# Design review: an antibody Fv against a DUF3024 protein

The target was a DUF3024 domain-containing protein from Lewinellaceae: MDNIKEYLDQYVQSIRPPAEIRPNLDINYSIENHSVYINEVRPRDYGNLADYRSYPNVKFTYVKSRNIWKIYWMRADLKWHAYTPAKEVNTIEDAIKVYDADEYGCFKG

The starting Fv was: VH: QVQLQQSGPELVKPGASVKISCKASGYFFTGYHISWVKQRPGEGPEWIGRINPSRGVSSSTGKFKDKATLTADKSSNTAYIHLSSLTSEDSAVYFCARKGPHIGFDYWGQGTTLTVSS VL: DIQMTQSPASLSASVGEAVTITCRLSENTDNELAWYQQKQGKSPQLLVYRASDLFEGVPSRFSGSGSGTQFSLKINSLQPEDFGTYYCQHSDMYPITFGGGTKLEIK

Computed backbone of the complex, before any changes:
């Protein structure tokens, strides 16, 4: 997990909006247990810069026993569902490629 | 405010090509996909495809893959649809629309009427 | 591709009445469903997303409900400005499809 942080920092920095946009829309990542989340950060109510919310777009879960990453996306029921076009990948770099391409419009729009 | 401003109406002859533009303002252009939608008179909307402006990668339905080419220009915040080998079946209003994550098309262009007549 | 069947195809109602429009999907999209209003000569306008979430600025007389493959849009206390055509749309994965539409006419 620690050696992936440099990669994640570099990737997220490359996709963040310009600084003048960030008060209304930013992008970060978080790590919890065995999972990496890529999040949109924006005001809970449009224009209310005092109350920010983090909206996870994707979850990558590391499965140590198999040395693979599982890809999930959040659906309208607010639950994580397997990303059926690519349920598993071998590396965090491959997971990021799937997220970045967003071939089916599930993560970013 | 988010705005998608499309180019004006087009009147063209069969066999010609046309390029319709969709200029975006009021948001981070490369953070969202832009979709194109066809609507013939008296019919419902029909999704053509989308462009990811960040990477310049597009996809469309099989029906439109040889008809429509989707592109984007990050420097001008503009998405384009190029329609080729036009026939009367291509006469329609064409819309661009922005899709947000976990929501539908929240902002639409005003539409561009394409008329193909001999 | 997800087939979407709207009903009724057309509907007449009076100002002040309540109406319900339904949308049936060929497969479950986990409630990734949106509703649009389109007035003659205009682009569609988003009303409801994720089956039941009201888009900003949409009057509270509009509400969405349903789950699985069966969804509804309800309009309480119809106003003159509510006439037009209504479409459902799945927003799950590409390719995107729309319902056939419901034309709402005010008596």
């Amino acid at each position: 997990m620690d050696n992936i942080k440099e990669y994640l920092d570099q990737y997220v920095q490359s996709i963040r909006p310009p600084a003048e946009i960030r008060p209304n829309l930013d992008i970060n990542y978080s790590i919890e247990n065995h999972s990496v989340y890529i999040n949109e950060v924006r005001p809970r109510d449009y224009g209310n810069l005092a109350d920010y919310r983090s909206y996870p777009n994707v979850k990558f879960t590391y499965v140590k026993s198999r040395n693979i990453w599982k890809i999930y996306w959040m659906r309208a029921d607010l639950k994580w569902h397997a990303y059926t076009p690519a349920k598993e990948v071998n590396t965090i770099e491959d997971a990021i490629k799937v997220y970045d391409a967003d071939e089916y419009g599930c993560f970013k729009g | 405010q988010v705005q998608l401003q499309q180019s004006g109406p087009e009147l063209v002859k069969p066999g010609a090509s046309v390029k319709i533009s969709c200029k975006a303002s009021g948001y981070f252009f490369t953070g969202y996909h832009i979709s194109w939608v066809k609507q013939r008179p008296g019919e419902g909307p029909e999704w053509i495809g989308r462009i990811n402006p960040s990477r310049g990668v597009s996809s469309s339905t099989g029906k439109f893959k040889d008809k429509a080419t989707l592109t984007a220009d990050k420097s001008s915040n503009t998405a384009y649809i190029h329609l080729s080998s036009l026939t009367s079946e291509d006469s329609a209003v064409y819309f661009c629309a922005r899709k947000g994550p976990h929501i539908g098309f929240d902002y639409w262009g005003q539409g561009t009427t394409l008329t193909v007549s001999s | 591709d997800i087939q979407m069947t709207q009903s009724p195809a057309s509907l007449s109602a009076s100002v002040g009445e309540a109406v319900t429009i339904t949308c049936r999907l060929s497969e479950n999209t986990d409630n990734e469903l949106a509703w649009y209003q389109q007035k003659q000569g205009k682009s569609p306008q988003l009303l409801v997303y994720r089956a039941s979430d009201l888009f900003e600025g949409v009057p509270s007389r509009f509400s969405g409900s349903g789950s699985g493959t069966q969804f509804s849009l309800k309009i309480n206390s119809l106003q003159p400005e509510d006439f037009g055509t209504y479409y459902c749309q799945h927003s799950d994965m590409y390719p995107i499809t729309f319902g056939g539409g419901t034309k709402l006419e005010i008596k």

Each chain is numbered sequentially. H: and L: mark the antibody's heavy and light chains, and unprefixed residues belong to the target. All structures and binding effects here came from computation, not experiment.

The starting site consisted largely of loops. H:F28 lay against P17, P18 and I21. The heavy chain also engaged the acidic stretch of D100, D102 and E103, along with the C-terminal G109. The light chain covered W73, R75, A76 and Y104, with L:D30 and L:D92 forming salt bridges to R75.

## Step 1: H:Y32G/L:D92I

H:Y32 only grazed R42, while L:D92 rested on W73 and paired with R75. With H:Y32G/L:D92I, the binder was predicted to bind much as before. The glycine made no lasting contact, and the isoleucine packed against W73 and R75, perhaps compensating for the lost salt bridge. The starting design remained the incumbent, the best so far.

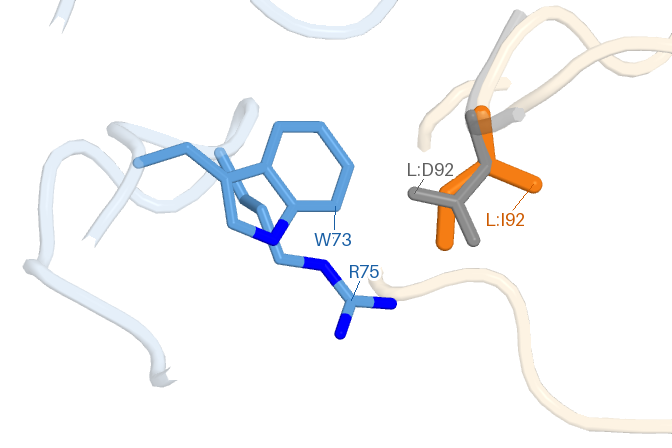
L:D92I beside W73 and R75, with the old side chain gray, the new one orange and target residues blue. Here and below, any dashes link polar atoms that lie close in one sampled model; the text counts only contacts that most of the models share.

## Step 2: H:G31Y/L:E32D

H:G31, in CDR-H1, scarcely reached K108. L:E32 packed on R75 and A76 and hydrogen-bonded to the A76 backbone. For predicted binding, H:G31Y/L:E32D was highly beneficial, and the pair entered the incumbent.

The tyrosine packed against L25, I27, E40, K108 and G109 and hydrogen-bonded to E40 and N57. The shorter L:D32 kept only its packing on A76. Filling vacant space with a ring and a polar tip seems the likelier source of the gain, although the mutations were not tested separately.

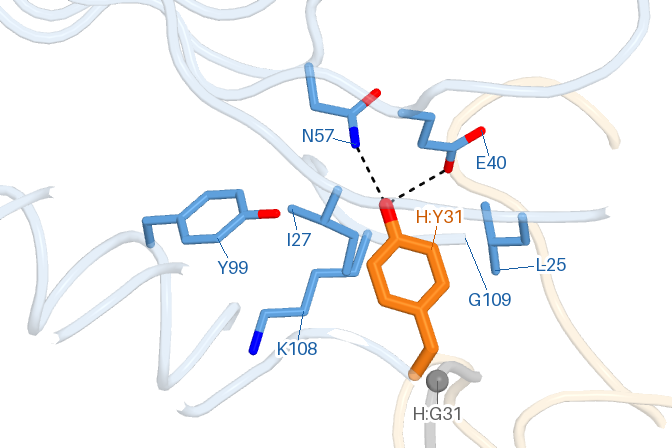
H:G31Y among L25, I27, E40, N57, K108 and G109.

## Step 3: H:F28N/L:Y94F

H:F28 covered R16, P17 and P18. L:Y94 packed on Y104 and G105 and shared a backbone hydrogen bond with Y104. Engineered into the incumbent, H:F28N/L:Y94F greatly loosened modelled binding.

The asparagine bonded to the I15 backbone but packed only on P17, and L:F94 retained just the Y104 packing. Prolines stack well against aromatic rings, so losing the H:28 ring may have hurt, as may the lost backbone bond at L:94.

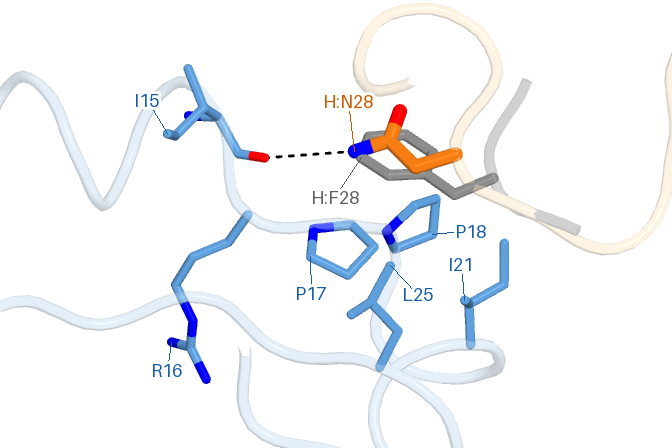
H:F28N near I15, R16, P17 and P18.

## Step 4: L:D32E/L:D92W

L:D32 touched A76, and L:D92 formed a salt bridge with R75. Predicted affinity following L:D32E/L:D92W turned out lower.

The glutamate recovered its bond to the A76 backbone and the tryptophan lay on W73 and R75, but neighboring L:M93 lost W73, Y83 and C106. Since isoleucine had been tolerated at L:92, crowding by the larger ring is a more plausible explanation than lost charge alone.

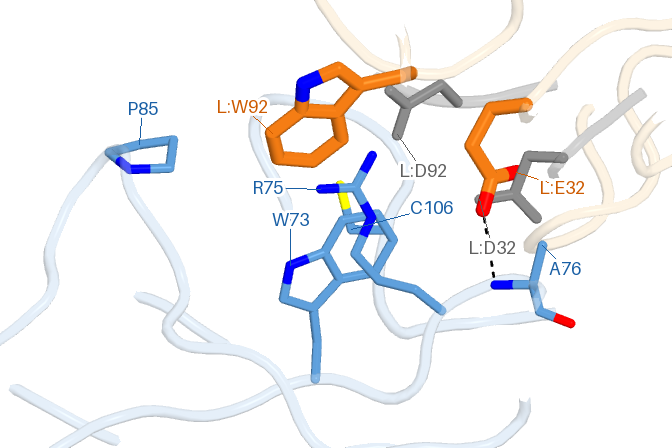
L:D92W and L:D32E beside W73, R75 and A76.

## Step 5: H:Y31S/L:M93T

H:Y31 occupied the patch around L25, I27 and E40, while L:M93 reached W73, Y83, P85, Y104 and C106. With H:Y31S/L:M93T, the binder was expected to bind far less avidly.

The serine merely brushed I27 and K108, the threonine found no stable partner, and L:Y94 lost its backbone bond to Y104. Both short side chains probably left hydrophobic surface uncovered, which new heavy-chain hydrogen bonds to D100 and D102 did not offset.

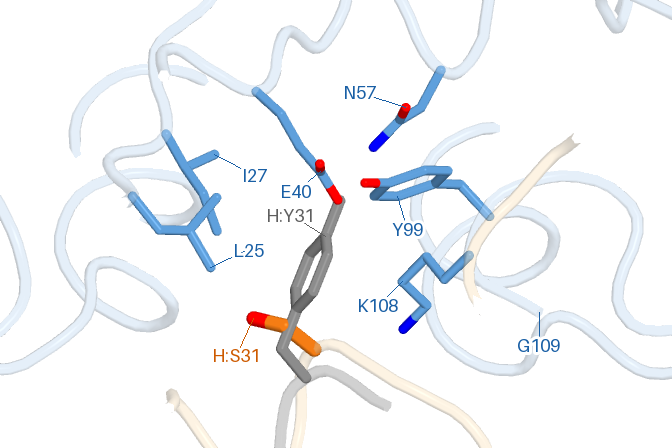
H:Y31S facing L25, I27, E40, N57 and K108.

## Step 6: H:Y31A/L:D30S

H:Y31 supplied packing and hydrogen bonds to E40 and N57, and L:D30 was paired with R75. In terms of computed binding, H:Y31A/L:D30S was detrimental.

The alanine made only a backbone hydrogen bond to R42. The serine still touched R75, with a hydrogen bond replacing the salt bridge. The missing ring was probably the greater loss.

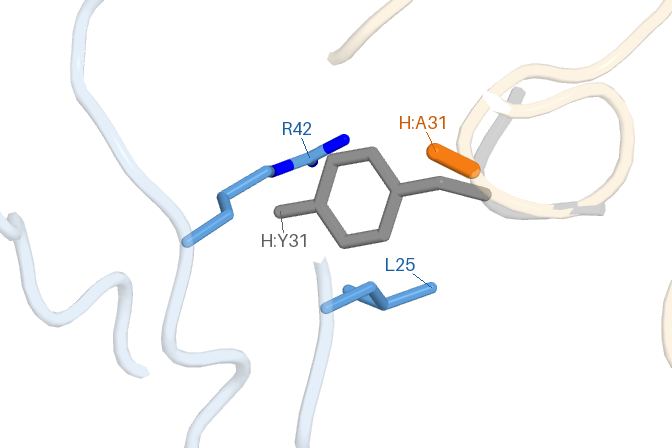
H:Y31A near L25 and R42, with the old binder laid onto the new pose.

## Step 7: H:Y31G/H:H102G

H:Y31 spanned the surface from L25 to G109, while H:H102, in CDR-H3, packed on M74 and bonded to its backbone. Introducing H:Y31G/H:H102G sharply weakened predicted binding.

The glycines barely reached K108 and G109, respectively. Removing both side chains stripped away packing and hydrogen bonds, and may also have made the loops more flexible.

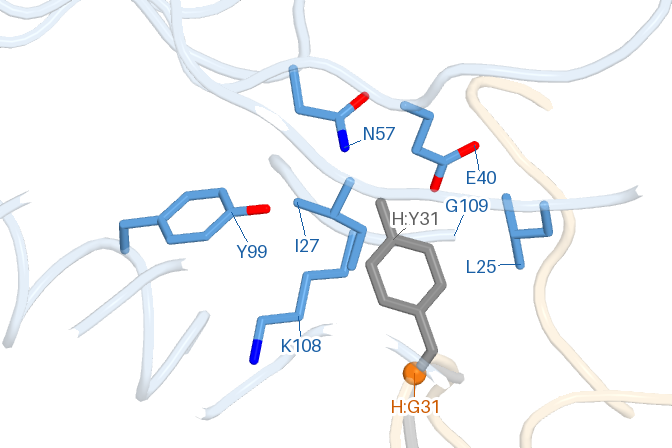
H:Y31G facing L25, I27, E40, N57 and K108.

## Step 8: H:Y32F/H:K99P

H:Y32 packed on G109, and H:K99 bonded to the G105 backbone. Modelled affinity after H:Y32F/H:K99P was essentially unchanged, and the incumbent stayed.

The phenylalanine touched L25, while the proline took up packing on G109. Either the lysine's bond contributed little or the new packing replaced it.

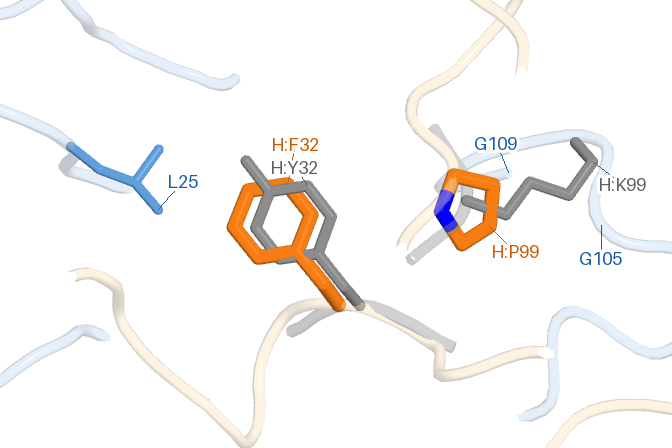
H:Y32F and H:K99P with L25, G105 and G109.

## Step 9: H:Y31G/H:R55K

H:Y31 was bonded to E40 and N57, and H:R55, in CDR-H2, formed a salt bridge with D100. With H:Y31G/H:R55K, the binder was predicted to bind less avidly.

The glycine again left its patch empty, and the lysine touched D100 without a salt bridge. Either change could have contributed. The drop was smaller than in step 7, hinting that H:H102G had carried a cost of its own.

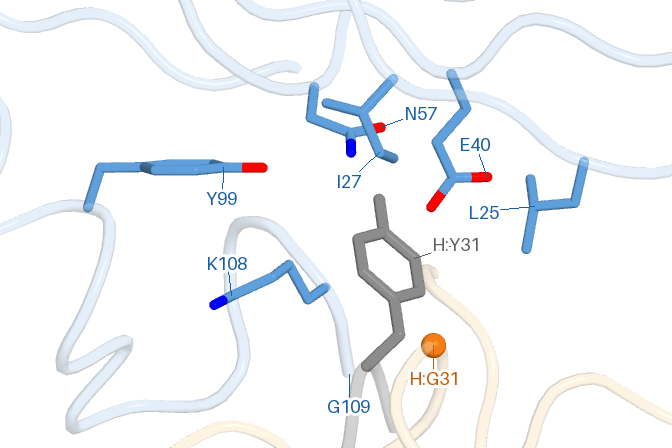
H:Y31G opposite L25, I27, E40, N57 and G109.

## Step 10: H:N52I/L:D30W

H:N52 bonded to the A101 backbone, and L:D30 packed and paired with R75. As far as predicted binding went, H:N52I/L:D30W was neutral and was not kept.

The isoleucine hardly touched A101. The tryptophan spread over R75, D77 and H81 and made a backbone hydrogen bond with D77. Broader packing may have balanced the lost polar interactions.

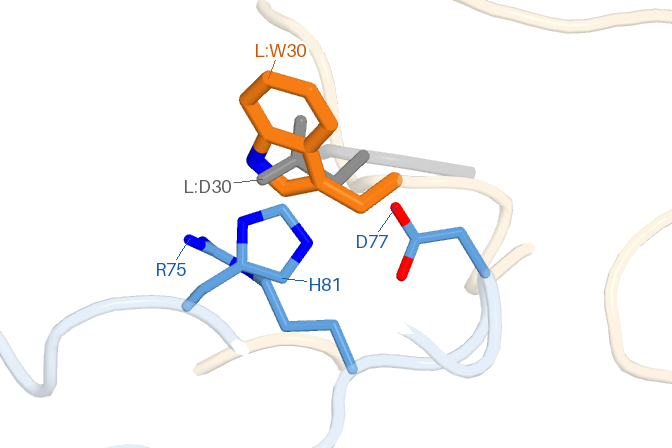
L:D30W against R75, D77 and H81.

## Step 11: H:Y31K/H:P101K

H:Y31 lay across L25, I27 and E40, and H:P101 rested on K108 and G109. Built into the incumbent, H:Y31K/H:P101K roughly preserved computed binding, and neither mutation was retained at this step.

H:K31 packed on L25 and formed a salt bridge with E40. H:K101 bonded to N57 and the backbones of P56 and F107. Lysine's long chain and charged tip may have partly replaced the tyrosine, or a gain at H:101 may have masked a loss at H:31.

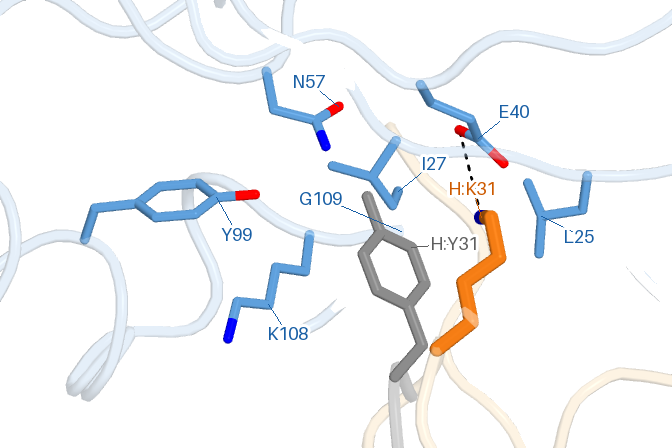
H:Y31K with L25, I27, E40 and N57.

## Step 12: H:F28Y/H:P101K

H:F28 sat on R16, P17 and P18, and H:P101 on K108 and G109. Predicted affinity following H:F28Y/H:P101K turned out higher, and both mutations joined the incumbent.

The tyrosine kept the ring's packing, reached L25 and bonded to the backbones of I15 and R16. The lysine bonded to N57 and packed on C106 and F107. Each added a hydrogen-bond donor while still supplying packing, so either could explain the gain.

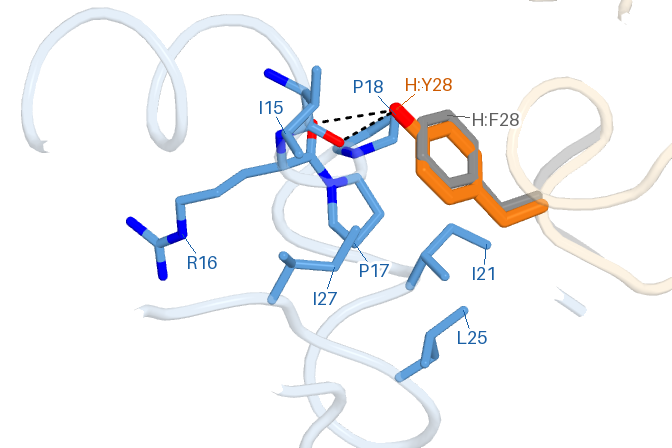
H:F28Y beside I15, R16, P17, P18 and L25.

## Step 13: L:D30G/L:D92G

L:D30 now packed on R75 and the like-charged D77 and bonded to the A76 and D77 backbones. L:D92 paired with R75. With L:D30G/L:D92G, the binder was expected to bind much less avidly.

L:G30 made only a backbone bond with D77, and L:G92 barely met the target. Each aspartate had been replaceable by a larger residue in an earlier step, so the likely problem was leaving R75 with neither packing nor charge pairing from these positions.

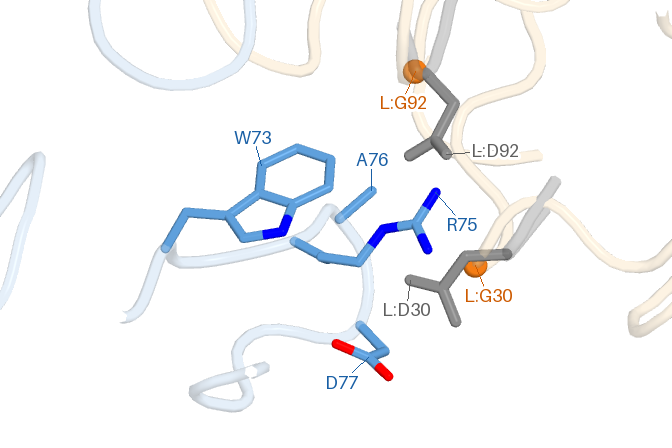
L:D30G and L:D92G around W73, R75, A76 and D77.

## Step 14: H:G100R/H:H102N

H:G100 only skimmed G109. H:H102 packed on W73, R75 and A76 and bonded to the M74 backbone. For modelled binding, H:G100R/H:H102N was beneficial, and the pair was carried forward.

The asparagine kept the M74 bond and A76 packing, while the arginine sat near the like-charged R42. These contacts do not explain the gain. The loop may have settled better, since H:K99 bonded to the G105 backbone and H:K101 to that of P56. Meanwhile, H:Y28 gained I21 but lost its bonds to I15 and R16.

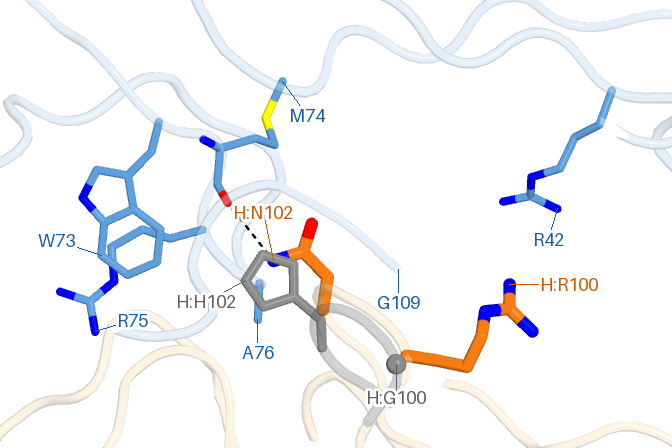
H:H102N and H:G100R with R42, W73, M74, R75 and A76.

## Step 15: H:N102S/L:D30Y

H:N102 held the M74 backbone and touched A76. L:D30 contacted R75, D77 and H81, with a salt bridge to R75. Added to the incumbent, H:N102S/L:D30Y left predicted binding about the same and was not adopted.

The serine kept only the A76 contact. The tyrosine covered the same residues as the aspartate, and L:D92 took over the salt bridge. As in step 10, an aromatic ring appeared to be an acceptable substitute at L:30.

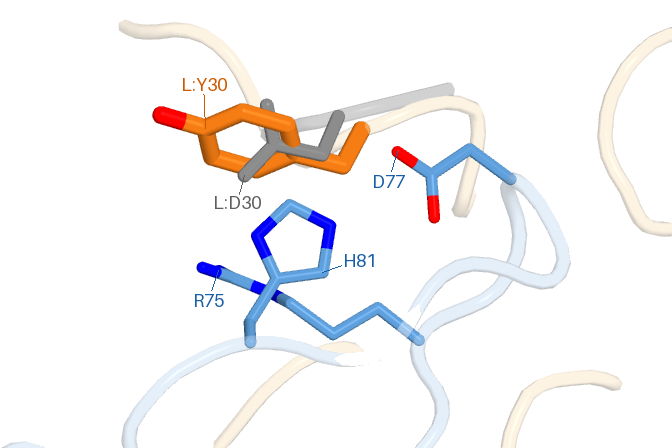
L:D30Y against R75, D77 and H81.

## Step 16: H:Y31F/H:K101W

H:Y31 bonded to E40 and N57, while H:K101 bonded to P56 and N57 and packed on F107. Computed affinity following H:Y31F/H:K101W was lower.

The phenylalanine kept most of the packing but, lacking a hydroxyl, lost the hydrogen bonds. The tryptophan made extensive contacts with M74 and C106 through K108, yet H:N102 lost M74 and A76. Abandoning N57 from both positions, or displacing H:N102, may have outweighed the added packing.

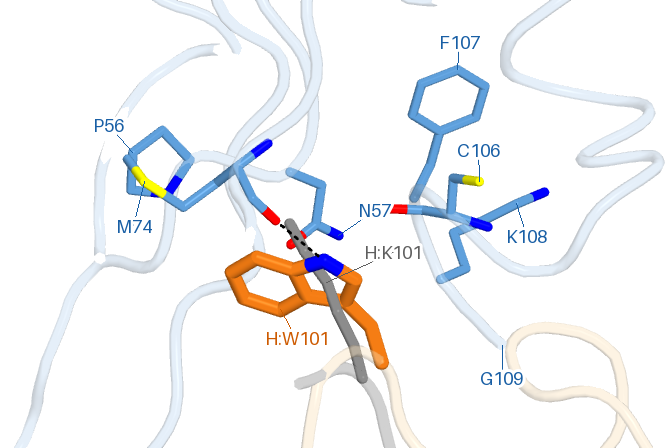
H:K101W among P56, N57, M74, C106, F107 and K108.

## Step 17: H:Y31W/H:R100D

H:Y31 filled its usual patch, and H:R100 lay close to R42. With H:Y31W/H:R100D, the binder was predicted to bind less avidly.

The tryptophan kept the E40 bond but lost N57 and G109. The aspartate formed a salt bridge with R42 but also approached the like-charged E40, and CDR-H3 lost the H:K101 bond to P56 and the H:N102 bond to M74. A poorer ring fit and a disturbed loop are both plausible causes.

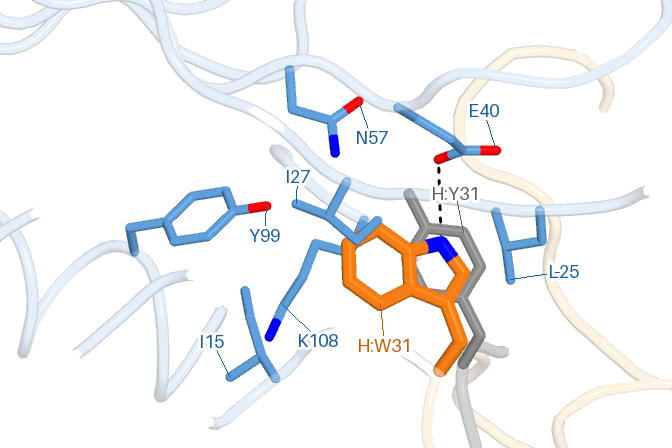
H:Y31W with L25, I27, E40, N57 and K108.

## The resulting design

The best design overall came from step 14 and carried H:F28Y/H:G31Y/H:G100R/H:P101K/H:H102N/L:E32D. Its predicted binding was far better than the start's, and its interface was modelled with confidence.

Its sequence was: VH: QVQLQQSGPELVKPGASVKISCKASGYYFTYYHISWVKQRPGEGPEWIGRINPSRGVSSSTGKFKDKATLTADKSSNTAYIHLSSLTSEDSAVYFCARKRKNIGFDYWGQGTTLTVSS VL: DIQMTQSPASLSASVGEAVTITCRLSENTDNDLAWYQQKQGKSPQLLVYRASDLFEGVPSRFSGSGSGTQFSLKINSLQPEDFGTYYCQHSDMYPITFGGGTKLEIK

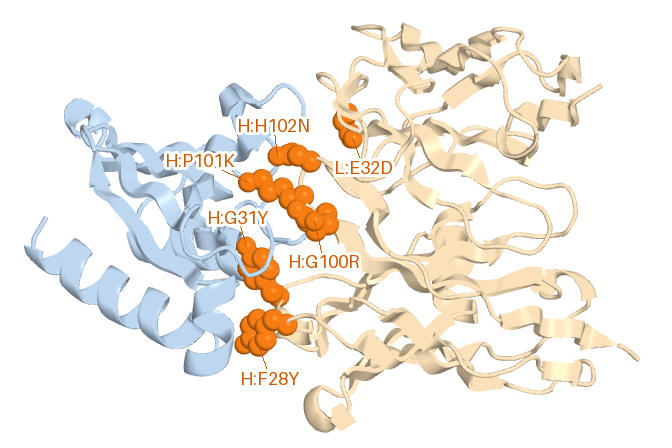
The final complex, with the target pale blue, the binder pale orange and side chains that differ from the start as orange spheres.

## What this target wants from a binder

Because every step changed a pair of residues, individual preferences remain inferences. The predictions most consistently favored tyrosine at H:31, with its ring on L25 and I27 and its hydroxyl toward E40 and N57. Designs that replaced it all fell back, except the one with lysine at both H:31 and H:101. They also favored an aromatic residue at H:28 over P17 and P18.

In CDR-H3, the preferred combination was H:R100, H:K101 reaching P56 and N57, and a small polar residue at H:102, where asparagine held the M74 backbone. The best design also retained the H:R55 salt bridge to D100.

On the light chain, the predictions favored keeping L:M93 against W73, P85, Y104 and C106, and L:Y94 along Y104 and G105. Around R75, aspartates served well, but packing could stand in for charge, with an aromatic at L:30 or isoleucine at L:92.

The predictions argued against small residues at H:31, shortening L:M93, and glycines at both L:30 and L:92. They also counselled caution with tryptophan at L:92 or H:101, where new contacts came with losses next door.